# Mutational analysis of a nanobody designed against an ArnR1-like protein

The target is an ArnR1-like winged helix-turn-helix domain-containing protein from the archaeon Metallosphaera tengchongensis; the sequence used may represent a single domain.

Target sequence: MGQQKRNDIEIKVKLLESCKEGIKRTRLMYLSNLSYRTFCKYVDFLIDSGFITYEEKEYRITKKGQQYLRSAKEYLELKEKLKKLREEVS

The binder is a 120-residue nanobody (VHH), numbered sequentially rather than by an antibody scheme.

Starting sequence: EVQLVESGGGLVQPGGSLRLSCAASGFTIGDYPMAWFRQAPGKEREFVAESDTDSDTIYGASVVGRFTMSRDDSKNTVYLQMNSLRAEDTAVYYCAAISPPRGRRPTIYWGQGTLVTVSS

The site on the target spans helical residues, including Arg25, Thr26, Tyr36, Asp44 and Asp48, the strand residues Thr53, Tyr54, Glu55 and Tyr59, and the loop residues Lys24 and Lys57. All structures and binding effects described here are predictions, not laboratory measurements.

Each variant is compared with its parent, the best design so far. The first parent is the starting design, which cannot be placed reliably on the target.

## 1. D52T and I58A

With D52T and I58A in CDR2, the variant is expected to be a weaker binder. The mutations remove a negative charge and shorten a hydrophobic side chain, but neither design has a dependable pose, so contacts cannot explain the decline.

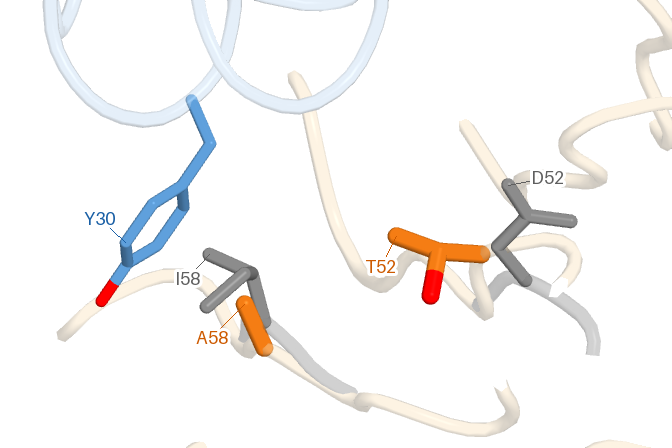
I58A and D52T near target Tyr30, with the parent overlaid on the variant's pose (old side chains gray, new ones orange, target residues blue). The close-ups each come from a single predicted structure, whose polar contacts are dashed; the text counts only contacts that most of the models share.

## 2. D52Y

D52Y alone is also expected to give a weaker binder. A bulky aromatic ring replaces a short carboxylate in CDR2, and the binding mode remains unresolved.

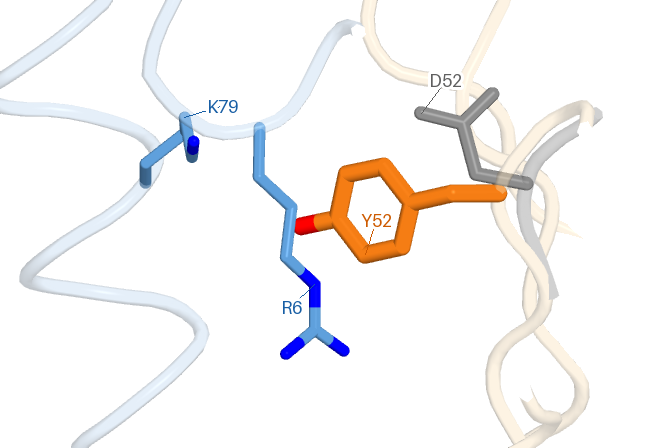
D52Y with target Arg6 and Lys79, the parent overlaid on the variant's pose.

## 3. I58T and R105I

Pairing I58T in CDR2 with R105I in CDR3 yields what is expected to be a weaker binder. One position gains a hydroxyl and the other loses a positive charge. Without a reliable pose, neither can be singled out.

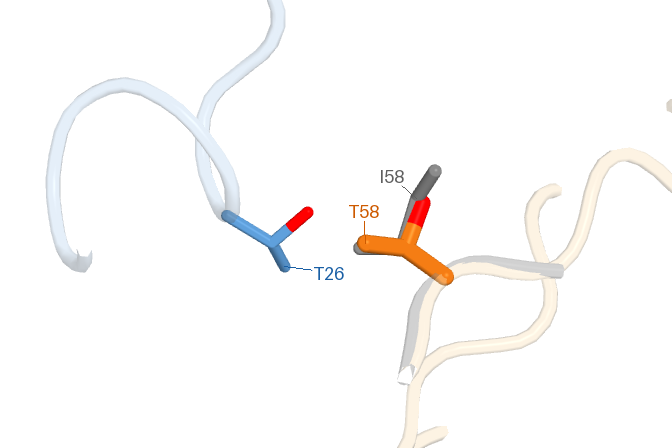
I58T with target Thr26, the parent overlaid on the variant's pose.

## 4. I58T and P101Y

When I58T accompanies P101Y in CDR3, a weaker binder is again expected, and placement stays uncertain. Every variant replacing binder Ile58 falls behind, hinting that its hydrophobic bulk is useful, although each carries a second mutation.

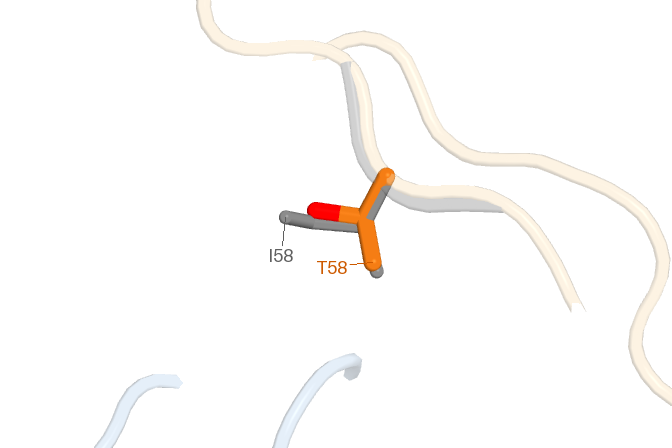
I58T, the parent overlaid on the variant's pose, with no target residue near enough to draw.

## 5. T53I and I98L

The variant carrying T53I in CDR2 and I98L in CDR3 is expected to be a weaker binder. It gives up a hydroxyl and shifts the branch point of an aliphatic side chain. No trustworthy interface emerges to explain the result.

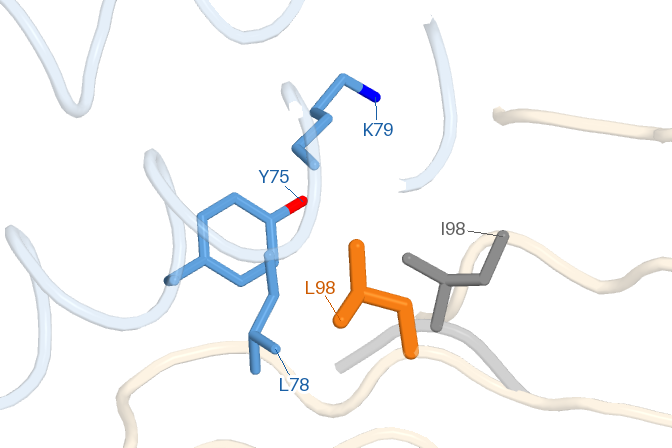
I98L with target Tyr75, Leu78 and Lys79, the parent overlaid on the variant's pose.

## 6. D54G and G103Y

D54G in CDR2 and G103Y in CDR3 together are expected to make a weaker binder. One loop gains a flexible glycine while the other trades one for an aromatic residue, and the nanobody still finds no settled position.

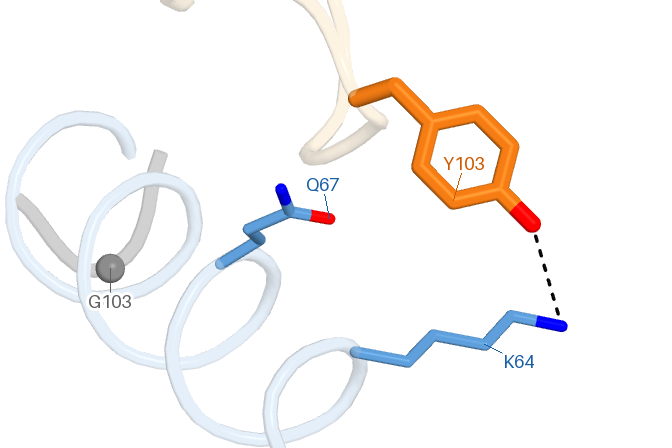
G103Y with target Lys64 and Gln67, the parent overlaid on the variant's pose.

## 7. P106F

With P106F in CDR3, the variant is expected to bind about as well as the parent. The added phenyl ring does not resolve the pose, and the starting design is retained.

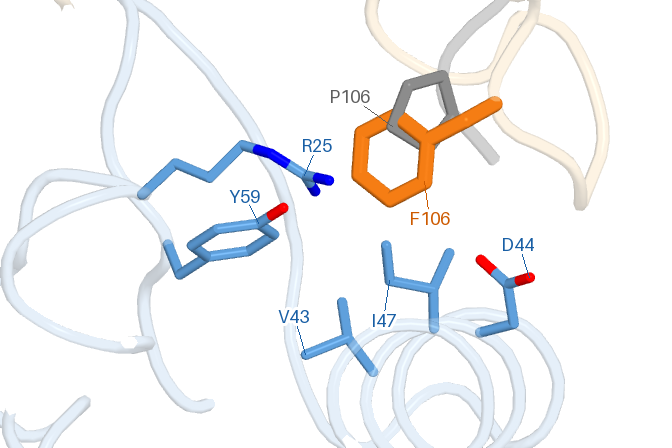
P106F with target Arg25, Val43, Asp44, Ile47 and Tyr59.

## 8. P100I

P100I, also in CDR3, is expected to produce a stronger binder. A defined pose now appears, in which binder Ile100 rests against target Tyr54. Isoleucine offers a branched hydrophobic surface suited to an aromatic ring and lifts proline's backbone restriction; either effect may help the loop settle. This variant becomes the parent.

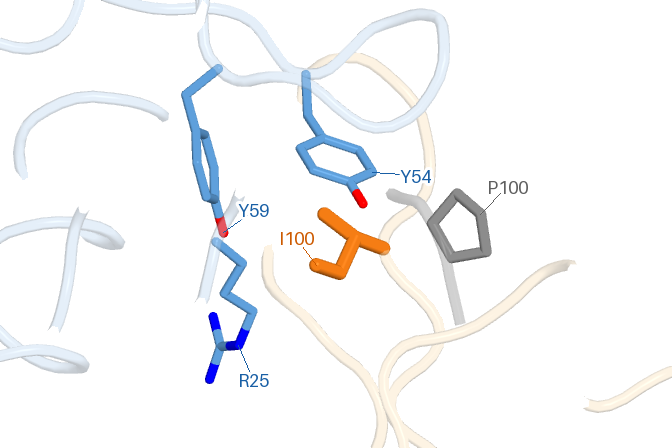
P100I with target Arg25, Tyr54 and Tyr59.

## 9. I98S and I100L

Introducing I98S and I100L into CDR3 is expected to give a much weaker binder. In the parent, binder Ile98 lies against target Arg25 and binder Ile100 against target Tyr54; the variant has no reliable pose. Serine removes nonpolar surface and leucine reshapes it, so either could unseat the loop.

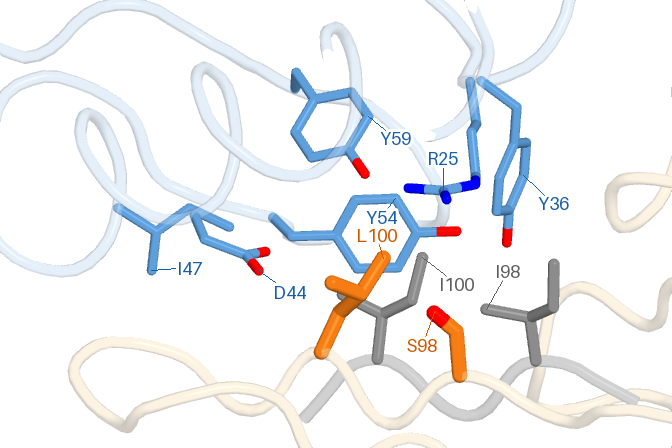
I100L and I98S with target Arg25, Tyr36, Asp44, Ile47, Tyr54 and Tyr59.

## 10. R104K and I108Y

A much stronger binder is expected from R104K and I108Y in CDR3. Binder Ile108 only grazes target Tyr36, whereas Tyr108 hydrogen-bonds to both target Arg25 and Tyr36. Binder Lys104, like the arginine before it, makes only marginal contact with target Ile47. Packing against target Arg25 also shifts from binder Ile98 to binder Glu50.

Tyrosine's longer reach and polar tip offer the likelier explanation, although the mutations are not tested separately. Both are carried forward.

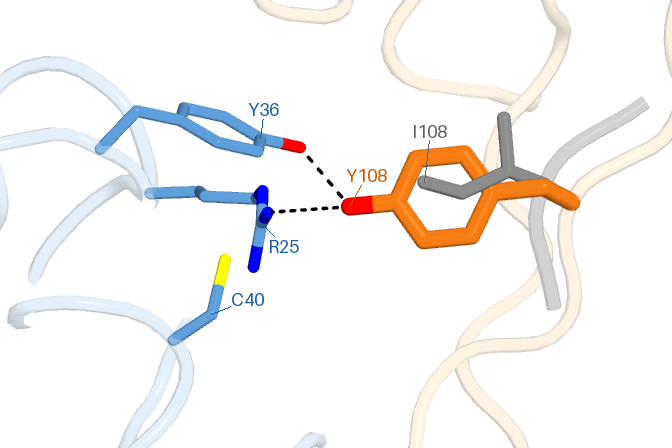
I108Y with target Arg25, Tyr36 and Cys40.

## 11. S55I and R105K

Combining S55I in CDR2 with R105K in CDR3 is expected to make a weaker binder. Binder Ser55 contacts target Lys24 and hydrogen-bonds to target Thr26, while isoleucine holds no persistent contact. Binder Lys105 preserves arginine's packing against target Asp44 but loses the salt bridge to target Asp48. Charge alone may therefore be insufficient without arginine's longer, broader head group, though either mutation could cause the decline.

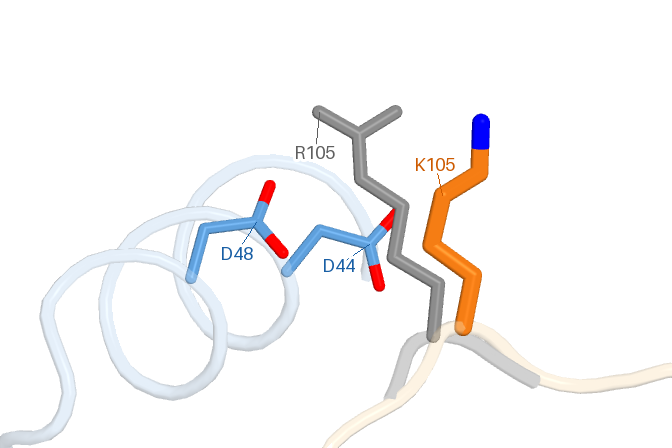
R105K with target Asp44 and Asp48.

## 12. E50P and T53S

The CDR2 mutations E50P and T53S are expected to yield a far weaker binder, and the pose becomes unreliable. In the parent, binder Glu50 sits against target Arg25 and Thr26 and forms a salt bridge with the arginine, while binder Thr53 merely brushes target Lys24. Proline cannot supply that charge and may distort the backbone, making it the more plausible cause.

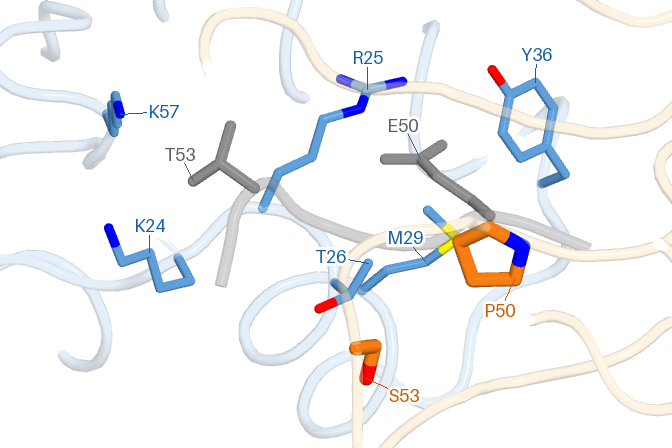
E50P and T53S overlaid on the parent's pose, with target Lys24, Arg25, Thr26, Met29, Tyr36 and Lys57.

## 13. P33G

P33G in CDR1 is expected to leave binding essentially unchanged. Glycine gives up proline's contact with target Arg25, and binder Glu50 stops packing there too. Hydrogen bonds from the binder's Gly30 backbone to target Lys57 and from binder Ser55 to target Thr26 also disappear. These contacts seem dispensable, but the parent is retained.

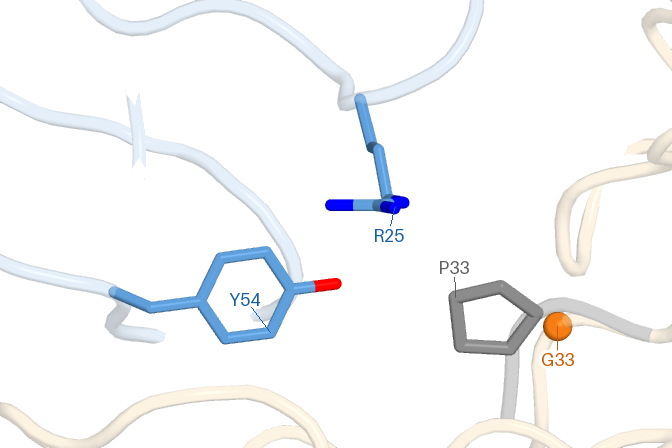
P33G with target Arg25 and Tyr54.

## 14. D52H and G103D

With D52H in CDR2 and G103D in CDR3, a binder of similar strength is expected. Binder Asp52 lies against target Thr26 and hydrogen-bonds to the backbone of target Arg25 and Thr26; histidine instead leans on target Lys57. Binder Asp103 remains peripheral, near target Ile47.

Elsewhere, binder Ile100 gains contact with target Tyr59, and binder Arg102 forms a backbone-to-backbone hydrogen bond with target Tyr54 but stops packing against target Glu55. Target Arg25 loses its contact with binder Pro33 and its hydrogen bond to binder Tyr108. Gains and losses may cancel, and neither mutation is kept.

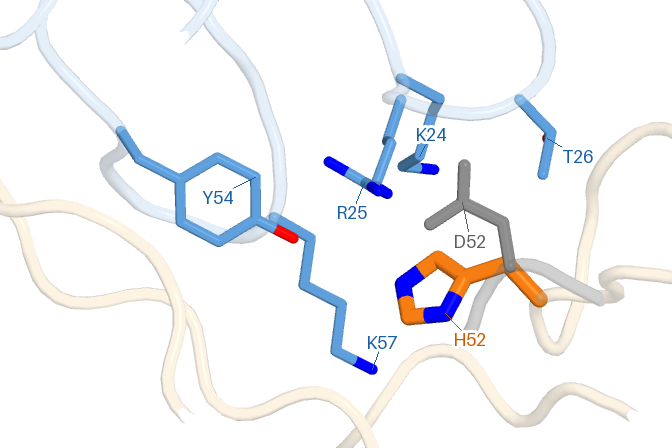
D52H with target Lys24, Arg25, Thr26, Tyr54 and Lys57.

## 15. E50K and R105N

E50K in CDR2 plus R105N in CDR3 is expected to be a much weaker binder, with no dependable pose. Both mutations remove salt-bridge partners, binder Glu50 for target Arg25 and binder Arg105 for target Asp48. In the parent's arrangement, lysine would also bring a positive charge toward target Arg25, probably compounding the loss.

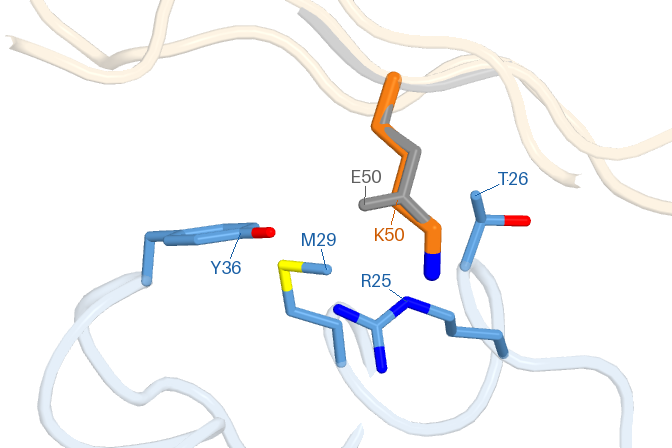
E50K overlaid on the parent's pose, with target Arg25, Thr26, Met29 and Tyr36.

## 16. I98E and I100M

The CDR3 pair I98E and I100M is expected to give a far weaker binder. Binder Ile98 only skims target Arg25 and Tyr36 in this parent, while binder Ile100 rests on target Tyr54. The variant loses its defined pose even though glutamate might complement the arginine. As in variant 9, both isoleucines change, so their individual importance remains unclear.

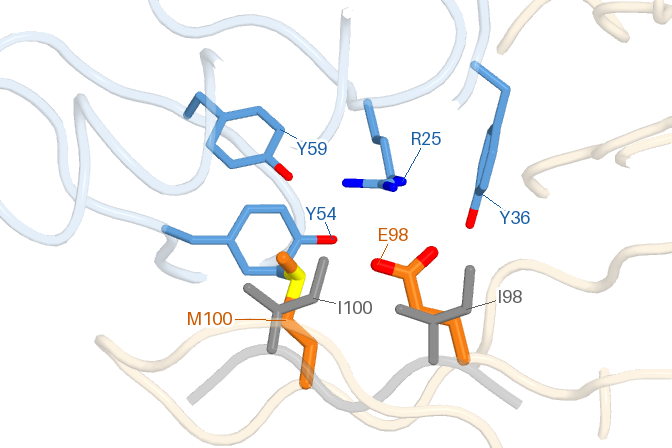
I100M and I98E with target Arg25, Tyr36, Tyr54 and Tyr59.

## 17. E50L and P106D

A much weaker binder is expected when E50L in CDR2 is combined with P106D in CDR3. Binder Leu50 still packs against target Arg25 and Thr26 but cannot form glutamate's salt bridge. Binder Asp106, replacing a proline that hardly engages the target, pairs with target Arg25 but also approaches the like charge of target Asp44. Binder Tyr108 loses its hydrogen bond to target Arg25. The relocated salt bridge appears a poor substitute, perhaps because of repulsion between the aspartates.

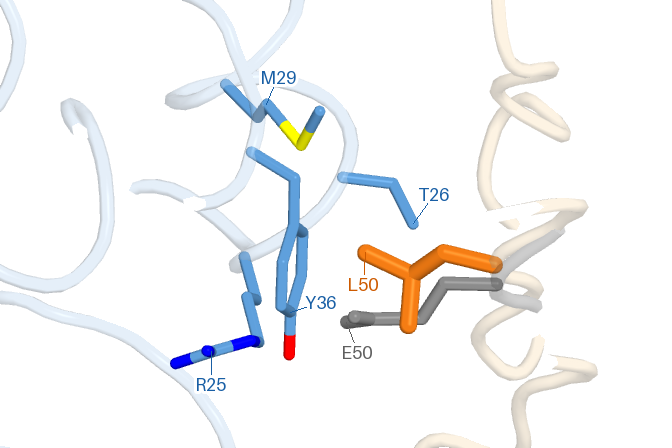
E50L with target Arg25, Thr26, Met29 and Tyr36.

## 18. E50L and G103S

E50L with G103S in CDR3 is likewise expected to be a much weaker binder, this time without a reliable pose. Binder Gly103 makes only glancing contact with target Ile47 and Thr53, whereas binder Glu50 pairs with target Arg25. All variants lacking Glu50 decline sharply despite different accompanying mutations, which suggests that its carboxylate anchors the interface.

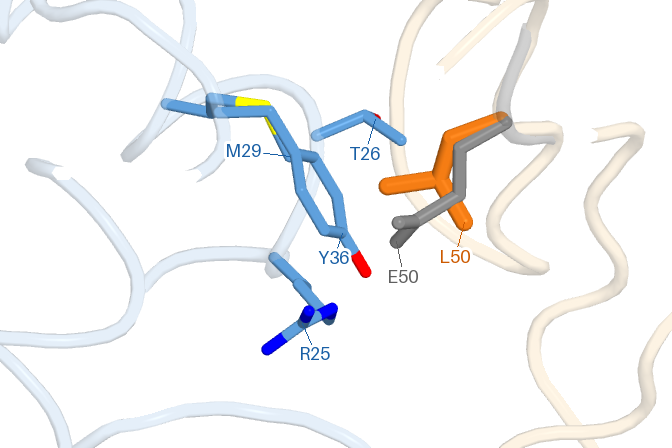
E50L overlaid on the parent's pose, with target Arg25, Thr26, Met29 and Tyr36.

## 19. D56S and G103K

The variant with D56S in CDR2 and G103K in CDR3 is expected to be a stronger binder. Binder Asp56 hydrogen-bonds to target Thr26 through its backbone, whereas Ser56 does so through its side chain. Binder Lys103 packs against target Thr53, which glycine only approaches.

Target Lys24 gains a hydrogen bond with binder Thr53 and packing from binder Asp54, and binder Ile100 reaches target Tyr59. Binder Ser55 releases target Lys24 and Thr26, and binder Gly30 loses its bond to target Lys57. A small hydroxyl-bearing residue beside threonine and added packing from lysine's long chain may both contribute. Both mutations are kept.

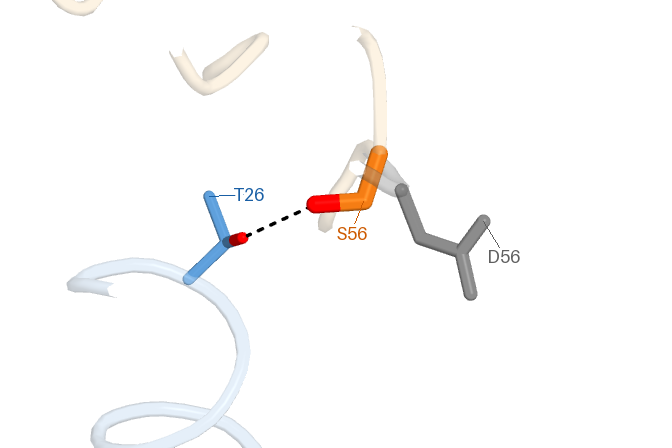
D56S with target Thr26.

## Best design and target preferences

Variant 19 is the best design overall, carrying D56S, P100I, G103K, R104K and I108Y. Its interface is predicted with confidence, and it is expected to be a much stronger binder than the starting design.

Final sequence: EVQLVESGGGLVQPGGSLRLSCAASGFTIGDYPMAWFRQAPGKEREFVAESDTDSSTIYGASVVGRFTMSRDDSKNTVYLQMNSLRAEDTAVYYCAAISIPRKKRPTYYWGQGTLVTVSS

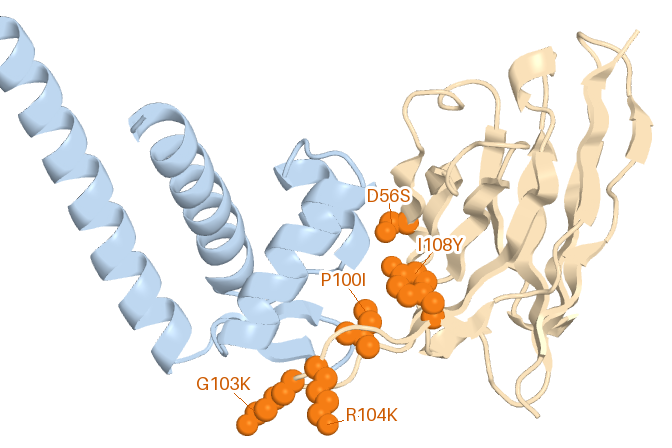
The final complex, with the target pale blue, the binder pale orange and side chains differing from the start shown as orange spheres.

The predictions favor a binder organized around target Arg25 and Thr26. Binder Glu50 supplies the acidic partner, Asp52 and Ser56 provide short hydrogen-bonding side chains, and Ile58 covers target Thr26, Met29 and Tyr30. Tyrosine at binder position 108 links target Arg25 to Tyr36, whose ring also contacts the binder's framework residues Phe37 and Phe47.

Along the target's strands, the favored arrangement places binder Ile100 against target Tyr54 and Tyr59, with binder Lys103 against target Thr53. Isoleucine at position 100 is the only improvement demonstrated by a single mutation. Complementary charges surround these contacts: binder Arg102 pairs with target Glu55, binder Arg105 with target Asp48, binder Asp31 with target Lys57, and binder Glu44 with target Arg37.

The predictions disfavor removing or reversing the charge at binder position 50 and replacing Ile98 and Ile100 together. Shortening binder Arg105 or placing an acid near target Asp44 also appears unfavorable, although both inferences rest on paired mutations.